The target is a sensor histidine kinase from Dehalococcoides.

Target sequence: MKLTGMSAELTTDKTAPIPKPVAEVLYRIFHEAIWNAQRHSKASHIDVILKIVENGVRLAVIDDGCGFNLYKSLQSGKFGGLKSMRRRAELMGGSFNIESEIGKGTSIEVFIPFSVG

Starting nanobody, numbered sequentially along the chain: QVQLQESGGGLVQPGGSLRLSCIASGRTDFILIMGWFRQVPGKERTFVSGITDLPGVTYYVNSVKGRFTISRDRAKNTVYLQMNSLKPEDTAVYYCAALRLLTAAIYWGQGTQVTVSS

The predicted pose of the binder on its target:
Amino acid sequence: MKLTGMSAELTTDKTAPIPKPVAEVLYRIFHEAIWNAQRHSKASHIDVILKIVENGVRLAVIDDGCGFNLYKSLQSGKFGGLKSMRRRAELMGGSFNIESEIGKGTSIEVFIPFSVG
Amino acid sequence: QVQLQESGGGLVQPGGSLRLSCIASGRTDFILIMGWFRQVPGKERTFVSGITDLPGVTYYVNSVKGRFTISRDRAKNTVYLQMNSLKPEDTAVYYCAALRLLTAAIYWGQGTQVTVSS
């Protein structure tokens, strides 16, 4: 299902419990992504995609805002939340990807496996 | 799981106002987004307005911007839709929805009828 103006994409055949430690990390990453979209990109809407895959969960937050120069921001030490989000995902055995470009909005994608040590 | 109960629908004249309420109960932890959809007979449900949990960022379909306001009371697990300057085309069944992270599922209420007619 896709929500116009606020999008959540779910597969009904794949509804499954998400372990609380995984959900806590995803919730925190979602919060940071929304906060960044509100404060920095002047987005008018955000697409939120939550998919259960075979051994984990994918969360994507995609905004339609201004975007930013990702390499310049990472080099300057700005966007400390990005480093925190990446570390949280990686500590859980997952992955974190961000794409942003001036004029093209920001896309954050996280994968966290259910089987984490 | 999550139970959603809407209230506040009714019959109102054009230009009038209604306030919809949606109370969430049951397993309400890790709700990412709550919102309102509406459905006219013979058509699909369409998005009206939504609010994220933290931060509470609000979104609206263009046709209701400036007329509808979504808000929430976190202590009561309740989301509201203040509907002002109502038009006949706002006539629909309004459904509350919640996306819950712990189950990766969207939960729906039973709906409340809003009728805008002379």
């Amino acid at each position: 299902m896709k929500l116009t103006g606020m999008s959540a994409e779910l597969t009904t055949d794949k509804t499954a419990p998400i372990p609380k430690p995984v959900a806590e990390v995803l919730y925190r990453i979602f919060h940071e992504a929304i906060w960044n979209a509100q404060r920095h990109s002047k987005a008018s809407h955000i697409d939120v995609i939550l998919k259960i895959v075979e051994n984990g969960v994918r969360l994507a937050v995609i905004d339609d805002g201004c975007g930013f120069n990702l390499y310049k921001s990472l080099q300057s030490g700005k966007f400390g939340g990005l480093k925190s989000m990446r570390r949280r995902a990686e500590l859980m055995g997952g992955s974190f990807n961000i794409e942003s470009e001036i004029g093209k909005g920001t896309s954050i994608e996280v994968f966290i496996p259910f089987s984490v040590g | 799981q999550v139970q959603l109960q809407e209230s506040g629908g009714g019959l109102v004249q054009p230009g009038g106002s209604l306030r919809l309420s949606c109370i969430a109960s049951g397993r309400t932890d890790f709700i990412l987004i709550m919102g309102w959809f509406r459905q006219v007979p013979g058509k699909e449900r369409t998005f009206v307005s939504g609010i994220t949990d933290l931060p509470g960022v609000t979104y609206y379909v263009n046709s209701v911007k400036g007329r509808f306001t979504i808000s929430r009371d976190r202590a009561k697990n309740t989301v509201y839709l203040q509907m002002n300057s109502l038009k006949p085309e706002d006539t629909a069944v309004y459904y509350c929805a919640a996306l819950r992270l712990l189950t990766a599922a969207i939960y729906w209420g039973q709906g409340t009828q809003v009728t805008v007619s002379s």

All structures here, and all verdicts on whether a change strengthens, weakens or preserves binding, are computed rather than measured.

Trial 1 makes two changes to the binder, L32F in CDR1 and T103V in CDR3. L32 rests against target Y27 and F30, while T103 only grazes target T15 and A16. Against the starting design, which is the incumbent, the variant loses heavily on predicted affinity. No reliable bound arrangement emerges. The larger ring at position 32 may crowd the two target aromatics, but the effects of the two changes cannot be separated.

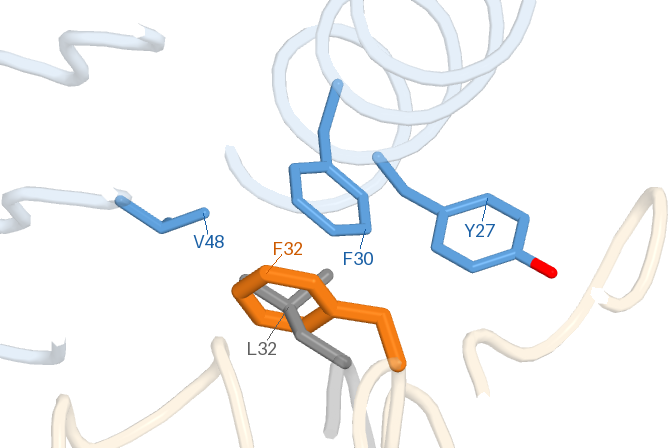
L32F is shown beside target Y27, F30 and V48, with the old side chain in gray, the new one in orange and target residues in blue. Here and below, any dashes link polar atoms that lie close in one sampled model; only those that persist from model to model count as bonds in the text.

Trial 2 tests I51R in CDR2, where the isoleucine has no consistent contact with the target. According to the prediction, the change makes the binder about as good at holding the target as before. The arginine finds no steady partner either, which probably explains why such different chemistry matters so little. The incumbent keeps I51.

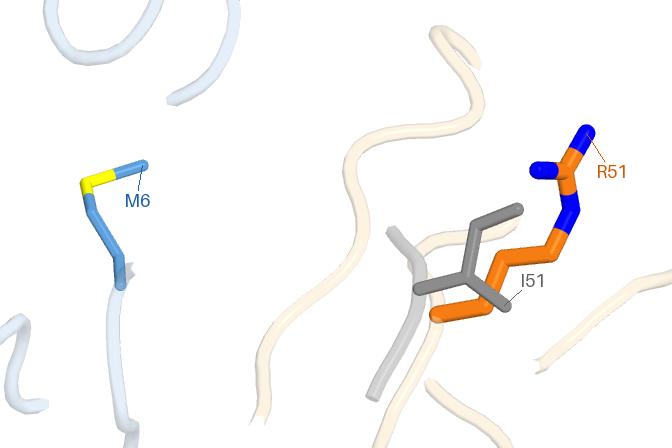
I51R is shown with target M6.

Trial 3 introduces L99E in CDR3, replacing a leucine that lies against target L10. The expected effect on affinity is severely detrimental. The variant cannot be placed on the target with confidence. A likely reason is that a carboxylate must shed water to sit beside a leucine, which offers no polar interaction in return.

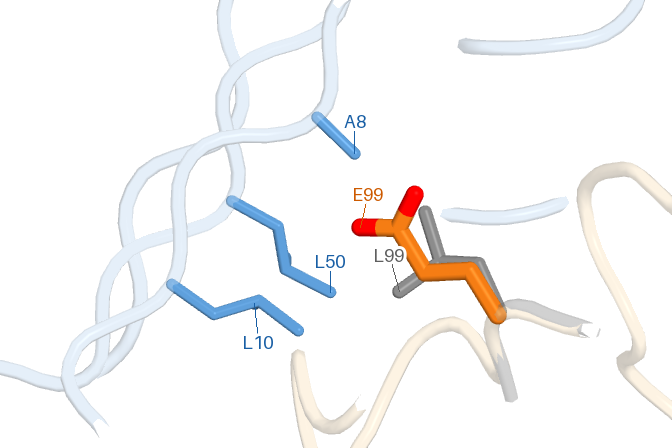
L99E is overlaid on the incumbent's pose, near target A8, L10 and L50.

Trial 4 makes the change L102D in CDR3. L102 forms a backbone-to-backbone hydrogen bond with target I18 and leans on the helical target residues K20 and A23. Computed binding strength is far lower than for the incumbent, and no convincing complex results. Aspartate might seem a natural partner for K20, but the result suggests that nonpolar contact with A23 and the lysine's hydrocarbon stem is worth more than a possible salt bridge.

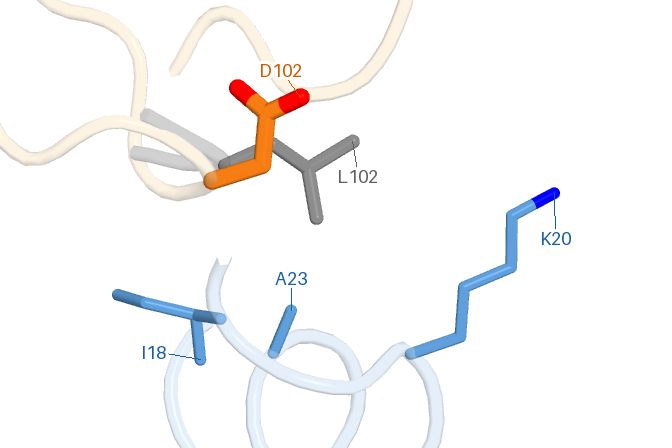
L102D is shown with target I18, K20 and A23.

Trial 5 turns to CDR2 with P55F. The proline touches H31 and W35 on the target helix. Predicted affinity shows no real departure from the incumbent, so the change is not kept. Phenylalanine retains both contacts and reaches target E32. Nearby, the backbones of binder L32 and D53 gain hydrogen bonds to target H31, and binder L54 meets target Y27. Why these additions bring no benefit is unclear from the contacts.

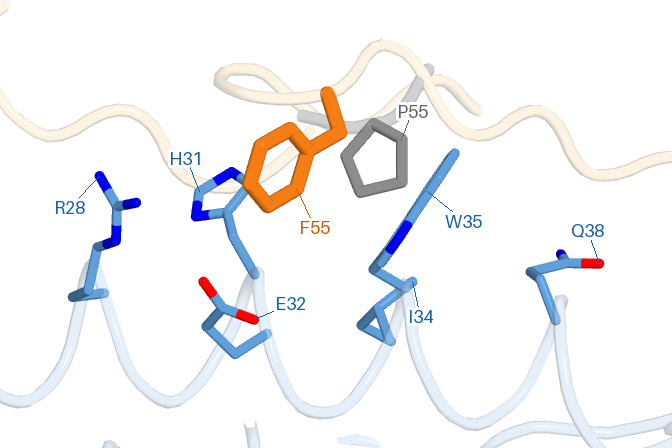
P55F is shown among target residues including H31, E32, I34 and W35.

Trial 6 tests P55V, replacing the same proline beside target H31 and W35. With valine present, the binder's hold on the target is predicted to tighten. V55 settles against target I34, and binder L54 again meets target Y27. Since the L54 contact also appeared with phenylalanine, the gain more plausibly comes from the fit of a compact, branched side chain against I34. The P55V variant becomes the incumbent.

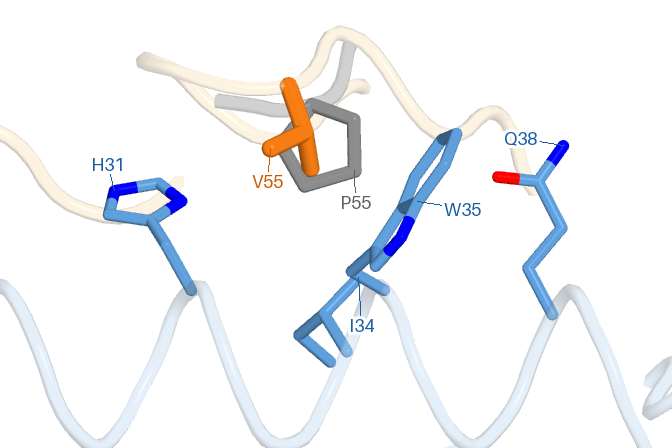
P55V is shown with target H31, I34, W35 and Q38.

Trial 7 makes the change D53E in CDR2, where the aspartate forms a hydrogen bond with target Y27. Against the incumbent, the variant loses by a wide margin on modelled affinity. Glutamate merely brushes Y27, and a hydrogen bond from the backbone of binder L54 to target H31 also disappears. The charge is the same, so geometry is the probable cause: one extra methylene can carry a carboxylate past its partner and disturb the surrounding loop.

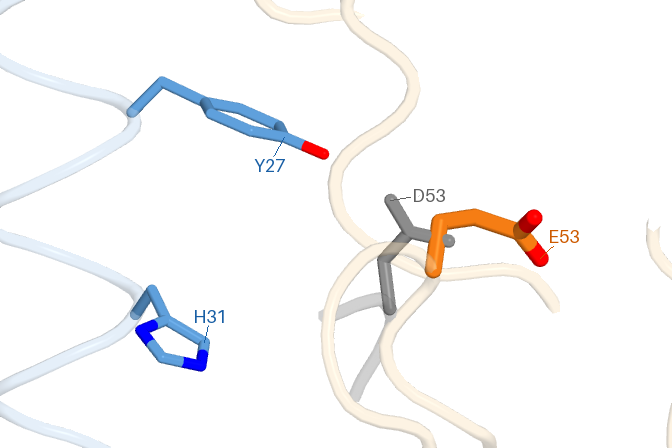
D53E is shown with target Y27 and H31.

Trial 8 combines V57A and Y59F in CDR2. V57 contacts target I34 and Q38, and Y59 lies against target M6 and I46. According to the prediction, the pair makes the binder better at holding the target. A57 only skims target L3, I34 and Q38, whereas F59 keeps the tyrosine's partners and adds target A8. Binder V55 also picks up target H31. Removing the hydroxyl may suit the ring to its nonpolar surroundings, and alanine may give the loop room to settle, but neither change is tested alone. Both join P55V in the incumbent.

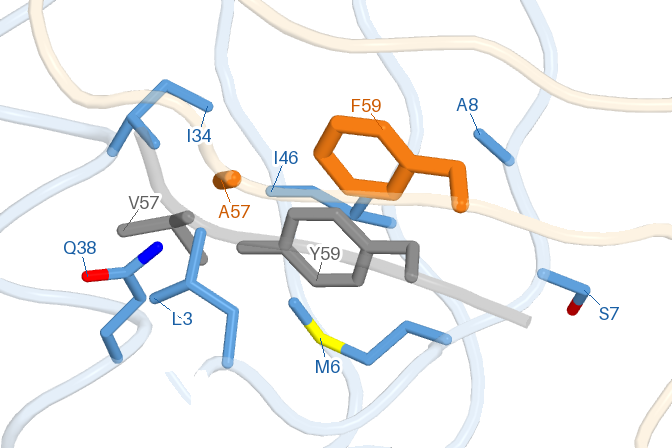
V57A and Y59F are shown among target residues including M6, A8, I34, Q38 and I46.

Trial 9 introduces A104D in CDR3. The alanine sits against the target strand residues L50 and I52. The predicted effect on affinity is strongly detrimental, and the variant has no dependable binding mode. Aspartate is both larger than alanine and charged, so it probably can neither fit nor stay hydrated against these two aliphatic side chains.

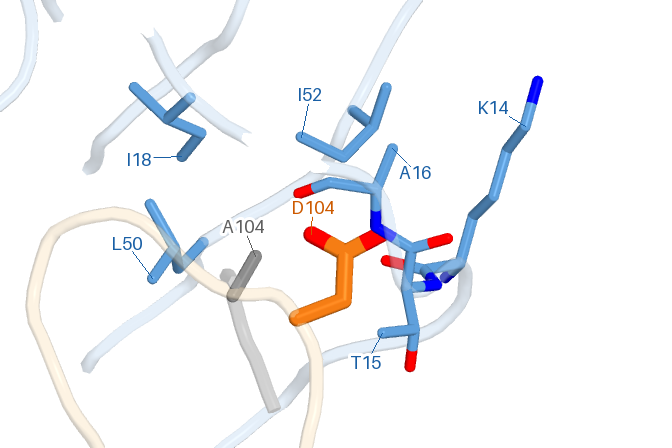
A104D is overlaid on the incumbent's pose, near target residues including T15, I18, L50 and I52.

Trial 10 tests F30E in CDR1. Binder F30 lies along the target helix, across K20, A23, E24 and Y27. Modelled binding strength falls far below that of the incumbent. The new carboxylate ends up near the like charge of target E24, while binder T52 loses touch with target I34 and binder A104 with target L50. Repulsion probably compounds the loss of a broad aromatic surface.

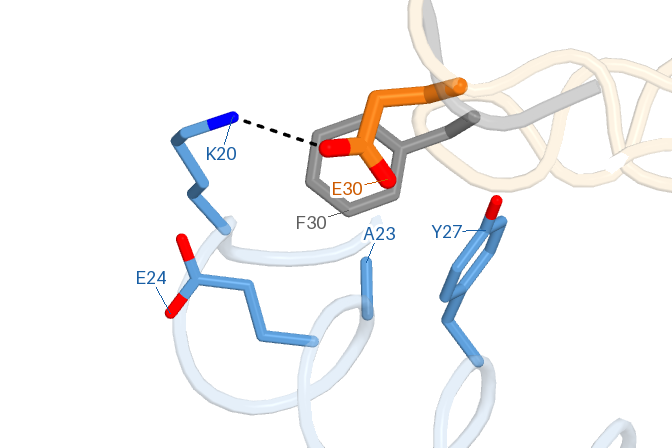
Binder F30E is shown with target K20, A23, E24 and Y27.

Trial 11 makes the change L101F in CDR3. The leucine nestles among target A23, L26, Y27 and L50, between helix and strand. Predicted affinity shows a steep decline from the incumbent. No trustworthy complex is obtained. Because phenylalanine is also hydrophobic, the result suggests a recess that selects for shape, accepting a branched chain but not a larger, rigid ring.

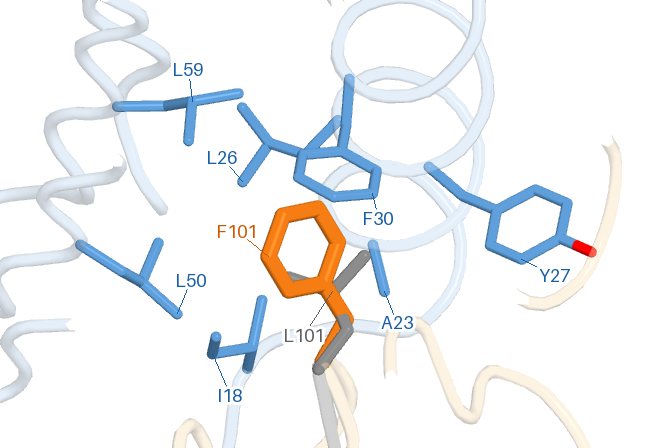
L101F is shown among target residues including A23, L26, Y27 and L50.

Trial 12 returns to binder F30 with F30N, again replacing the ring that spans target K20, A23, E24 and Y27. With asparagine present, the binder's hold is expected to loosen greatly. N30 makes only glancing contact with target A23 and E24, although binder L99 gains a contact with target L10. A neutral replacement also fares badly, so repulsion is unlikely to be the whole explanation for F30E. The loss common to both is the ring's coverage of the helix.

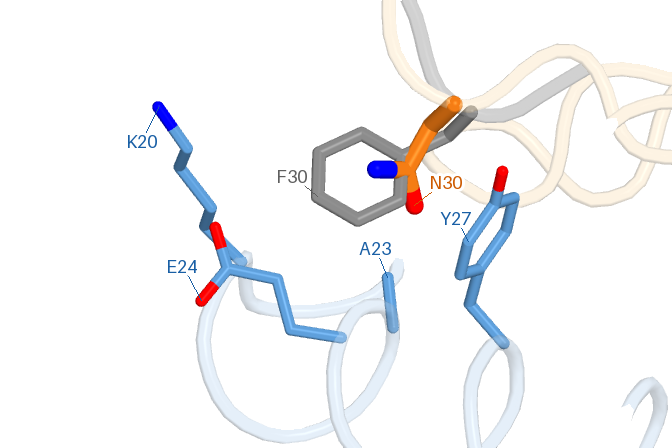
Binder F30N is shown with target K20, A23, E24 and Y27.

Trial 13 tests L101R, at the leucine enclosed by target A23, L26, Y27 and L50. Against the incumbent, the variant loses badly on computed affinity. Its position on the target is left uncertain. Arginine would bring extra length and a charge into a nonpolar recess. Together with L101F, this suggests that the site needs both the size and the hydrophobicity of leucine.

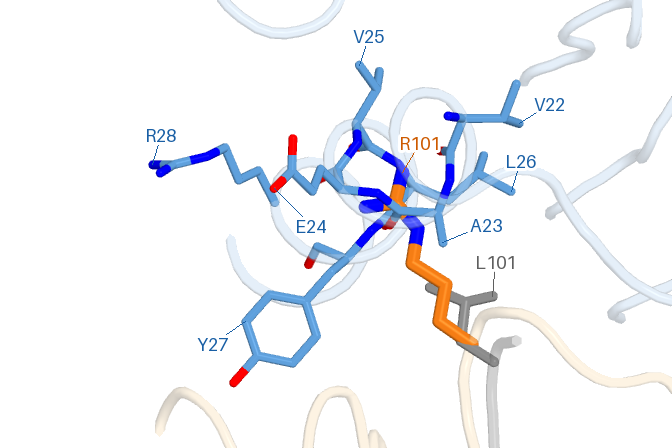
L101R is overlaid on the incumbent's pose, beside target residues including A23, E24, L26 and Y27.

Trial 14 introduces L54A in CDR2, where the leucine touches target Y27 and H31. According to the prediction, the binder is no better or worse to any clear degree at holding the target. Alanine reaches the same two residues, which implies that the useful contact comes from atoms near the backbone. The incumbent retains L54.

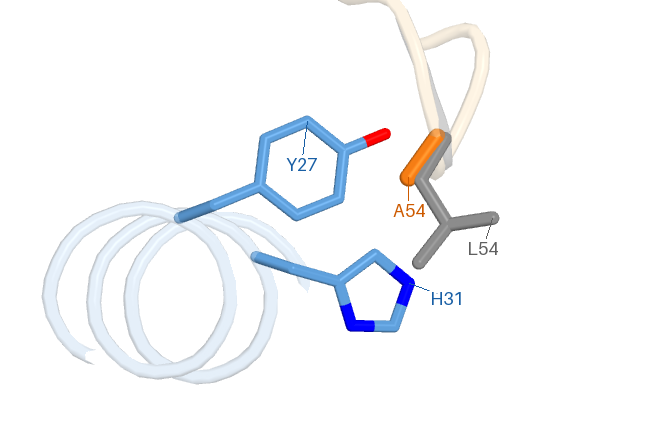
L54A is shown with target Y27 and H31.

Trial 15 pairs F59W in CDR2 with I106F in CDR3. F59 rests on target M6, A8 and I46, and I106 just reaches target T12. The expected effect on affinity is detrimental. W59 contacts target M6, S7 and A8 and forms a hydrogen bond to the M6 backbone, while F106 meets target L10. However, position 59 leaves target I46, framework F47 of the binder loses target A8, and binder Y60 loses its backbone hydrogen bond with M6. The larger rings may displace better interactions than they create, though their separate shares are unknown.

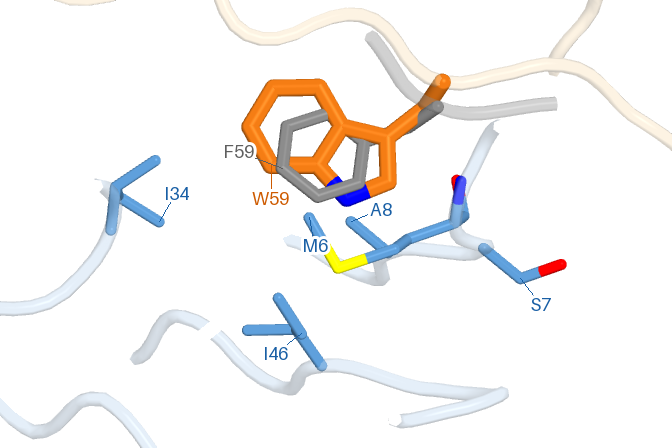
F59W is shown with target M6, S7, A8, I34 and I46.

Trial 16 combines I33L in CDR1 with L54T in CDR2. I33 contacts target L10 and F30, and L54 contacts target Y27 and H31. Predicted binding strength is lower than for the incumbent. T54 keeps both partners and adds a hydrogen bond to H31, whereas L33 keeps L10 but loses target F30. Since position 54 tolerates alanine, that lost contact is a reasonable suspect, but a cost from threonine cannot be excluded.

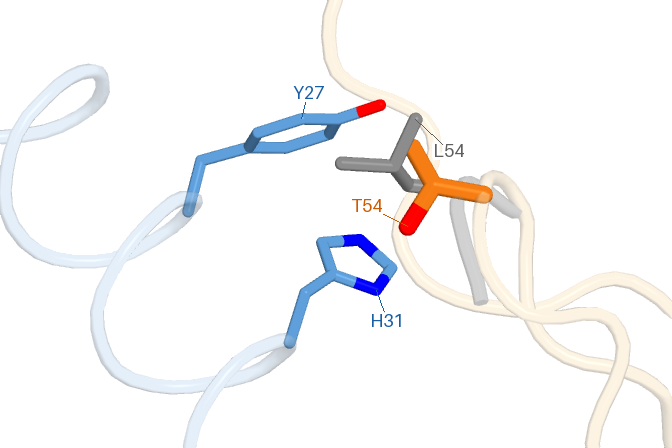
L54T is shown with target Y27 and H31.

Trial 17 makes the single change I106Y, at the CDR3 isoleucine that lightly touches target T12. Computed affinity declines from that of the incumbent. Tyrosine only grazes target L10 and T12, while binder F47 loses target A8 and binder T52 loses target I34. A bulky ring here may shift the way the whole binder sits. That reading also fits trial 15, in which a variant carrying F106 loses the same F47 contact.

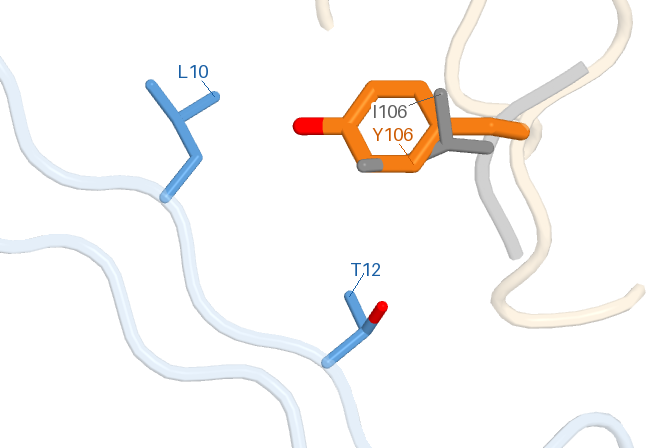
I106Y is shown with target L10 and T12.

Trial 18 tests R100Y in CDR3, where the arginine makes no lasting contact with the target. With tyrosine present, the binder's hold is predicted to tighten. Y100 itself only brushes target L50, but framework F37 of the binder now rests against target L10. Direct contact hardly explains the gain, and the change may instead help CDR3 settle against a largely nonpolar surface. R100Y is kept.

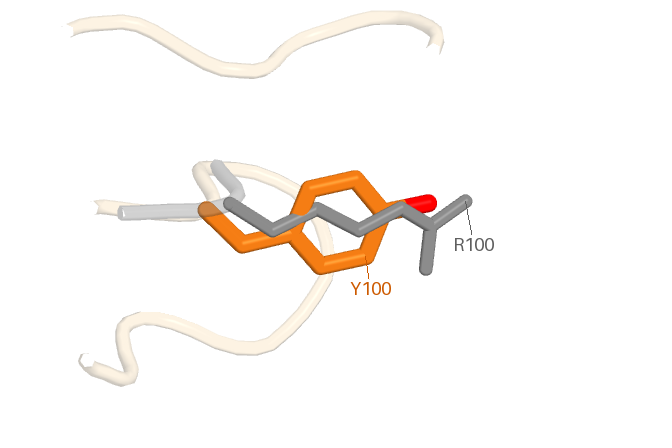
R100Y is shown with no target residue close enough to be drawn.

The best design overall carries P55V, V57A, Y59F and R100Y. It is predicted to bind far better than the starting nanobody, and its interface is modelled with confidence.

Final sequence: QVQLQESGGGLVQPGGSLRLSCIASGRTDFILIMGWFRQVPGKERTFVSGITDLVGATFYVNSVKGRFTISRDRAKNTVYLQMNSLKPEDTAVYYCAALYLLTAAIYWGQGTQVTVSS

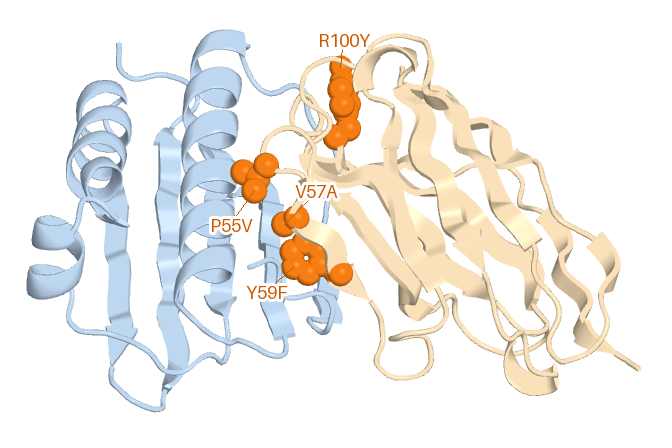
The whole final complex is shown with the target in pale blue, the binder in pale orange and the side chains that differ from the start as orange spheres.

Against this target, the predictions favor closely fitted nonpolar side chains, supported by well-placed hydrogen bonds. On the binder, they favor an aromatic ring at position 30 to cover the target helix, leucine at 101 to fill the recess between helix and strand, leucine at 102 beside target A23, and a small nonpolar residue at 104 against target L50 and I52. Binder L99 is best left nonpolar, and L32 and I33 appear worth keeping, although the evidence for those two comes from paired changes.

In CDR2, the predictions favor aspartate at 53 for its hydrogen bond to target Y27, valine at 55 against target H31, I34 and W35, and alanine at 57 together with phenylalanine at 59, whose ring covers target M6, A8 and I46. In CDR3, tyrosine is preferred to arginine at 100. The backbones of binder L54, Y60, L102 and T103 form hydrogen bonds with target H31, M6, I18 and A16, respectively, and these are probably worth preserving.

The predictions argue against charges at binder positions 30, 99, 101, 102 and 104, a small polar residue at 30, a longer acid at 53, and aromatic rings at 101 or 106. They also caution against choosing a change for its new contacts alone, since these may add nothing or come at the expense of contacts elsewhere.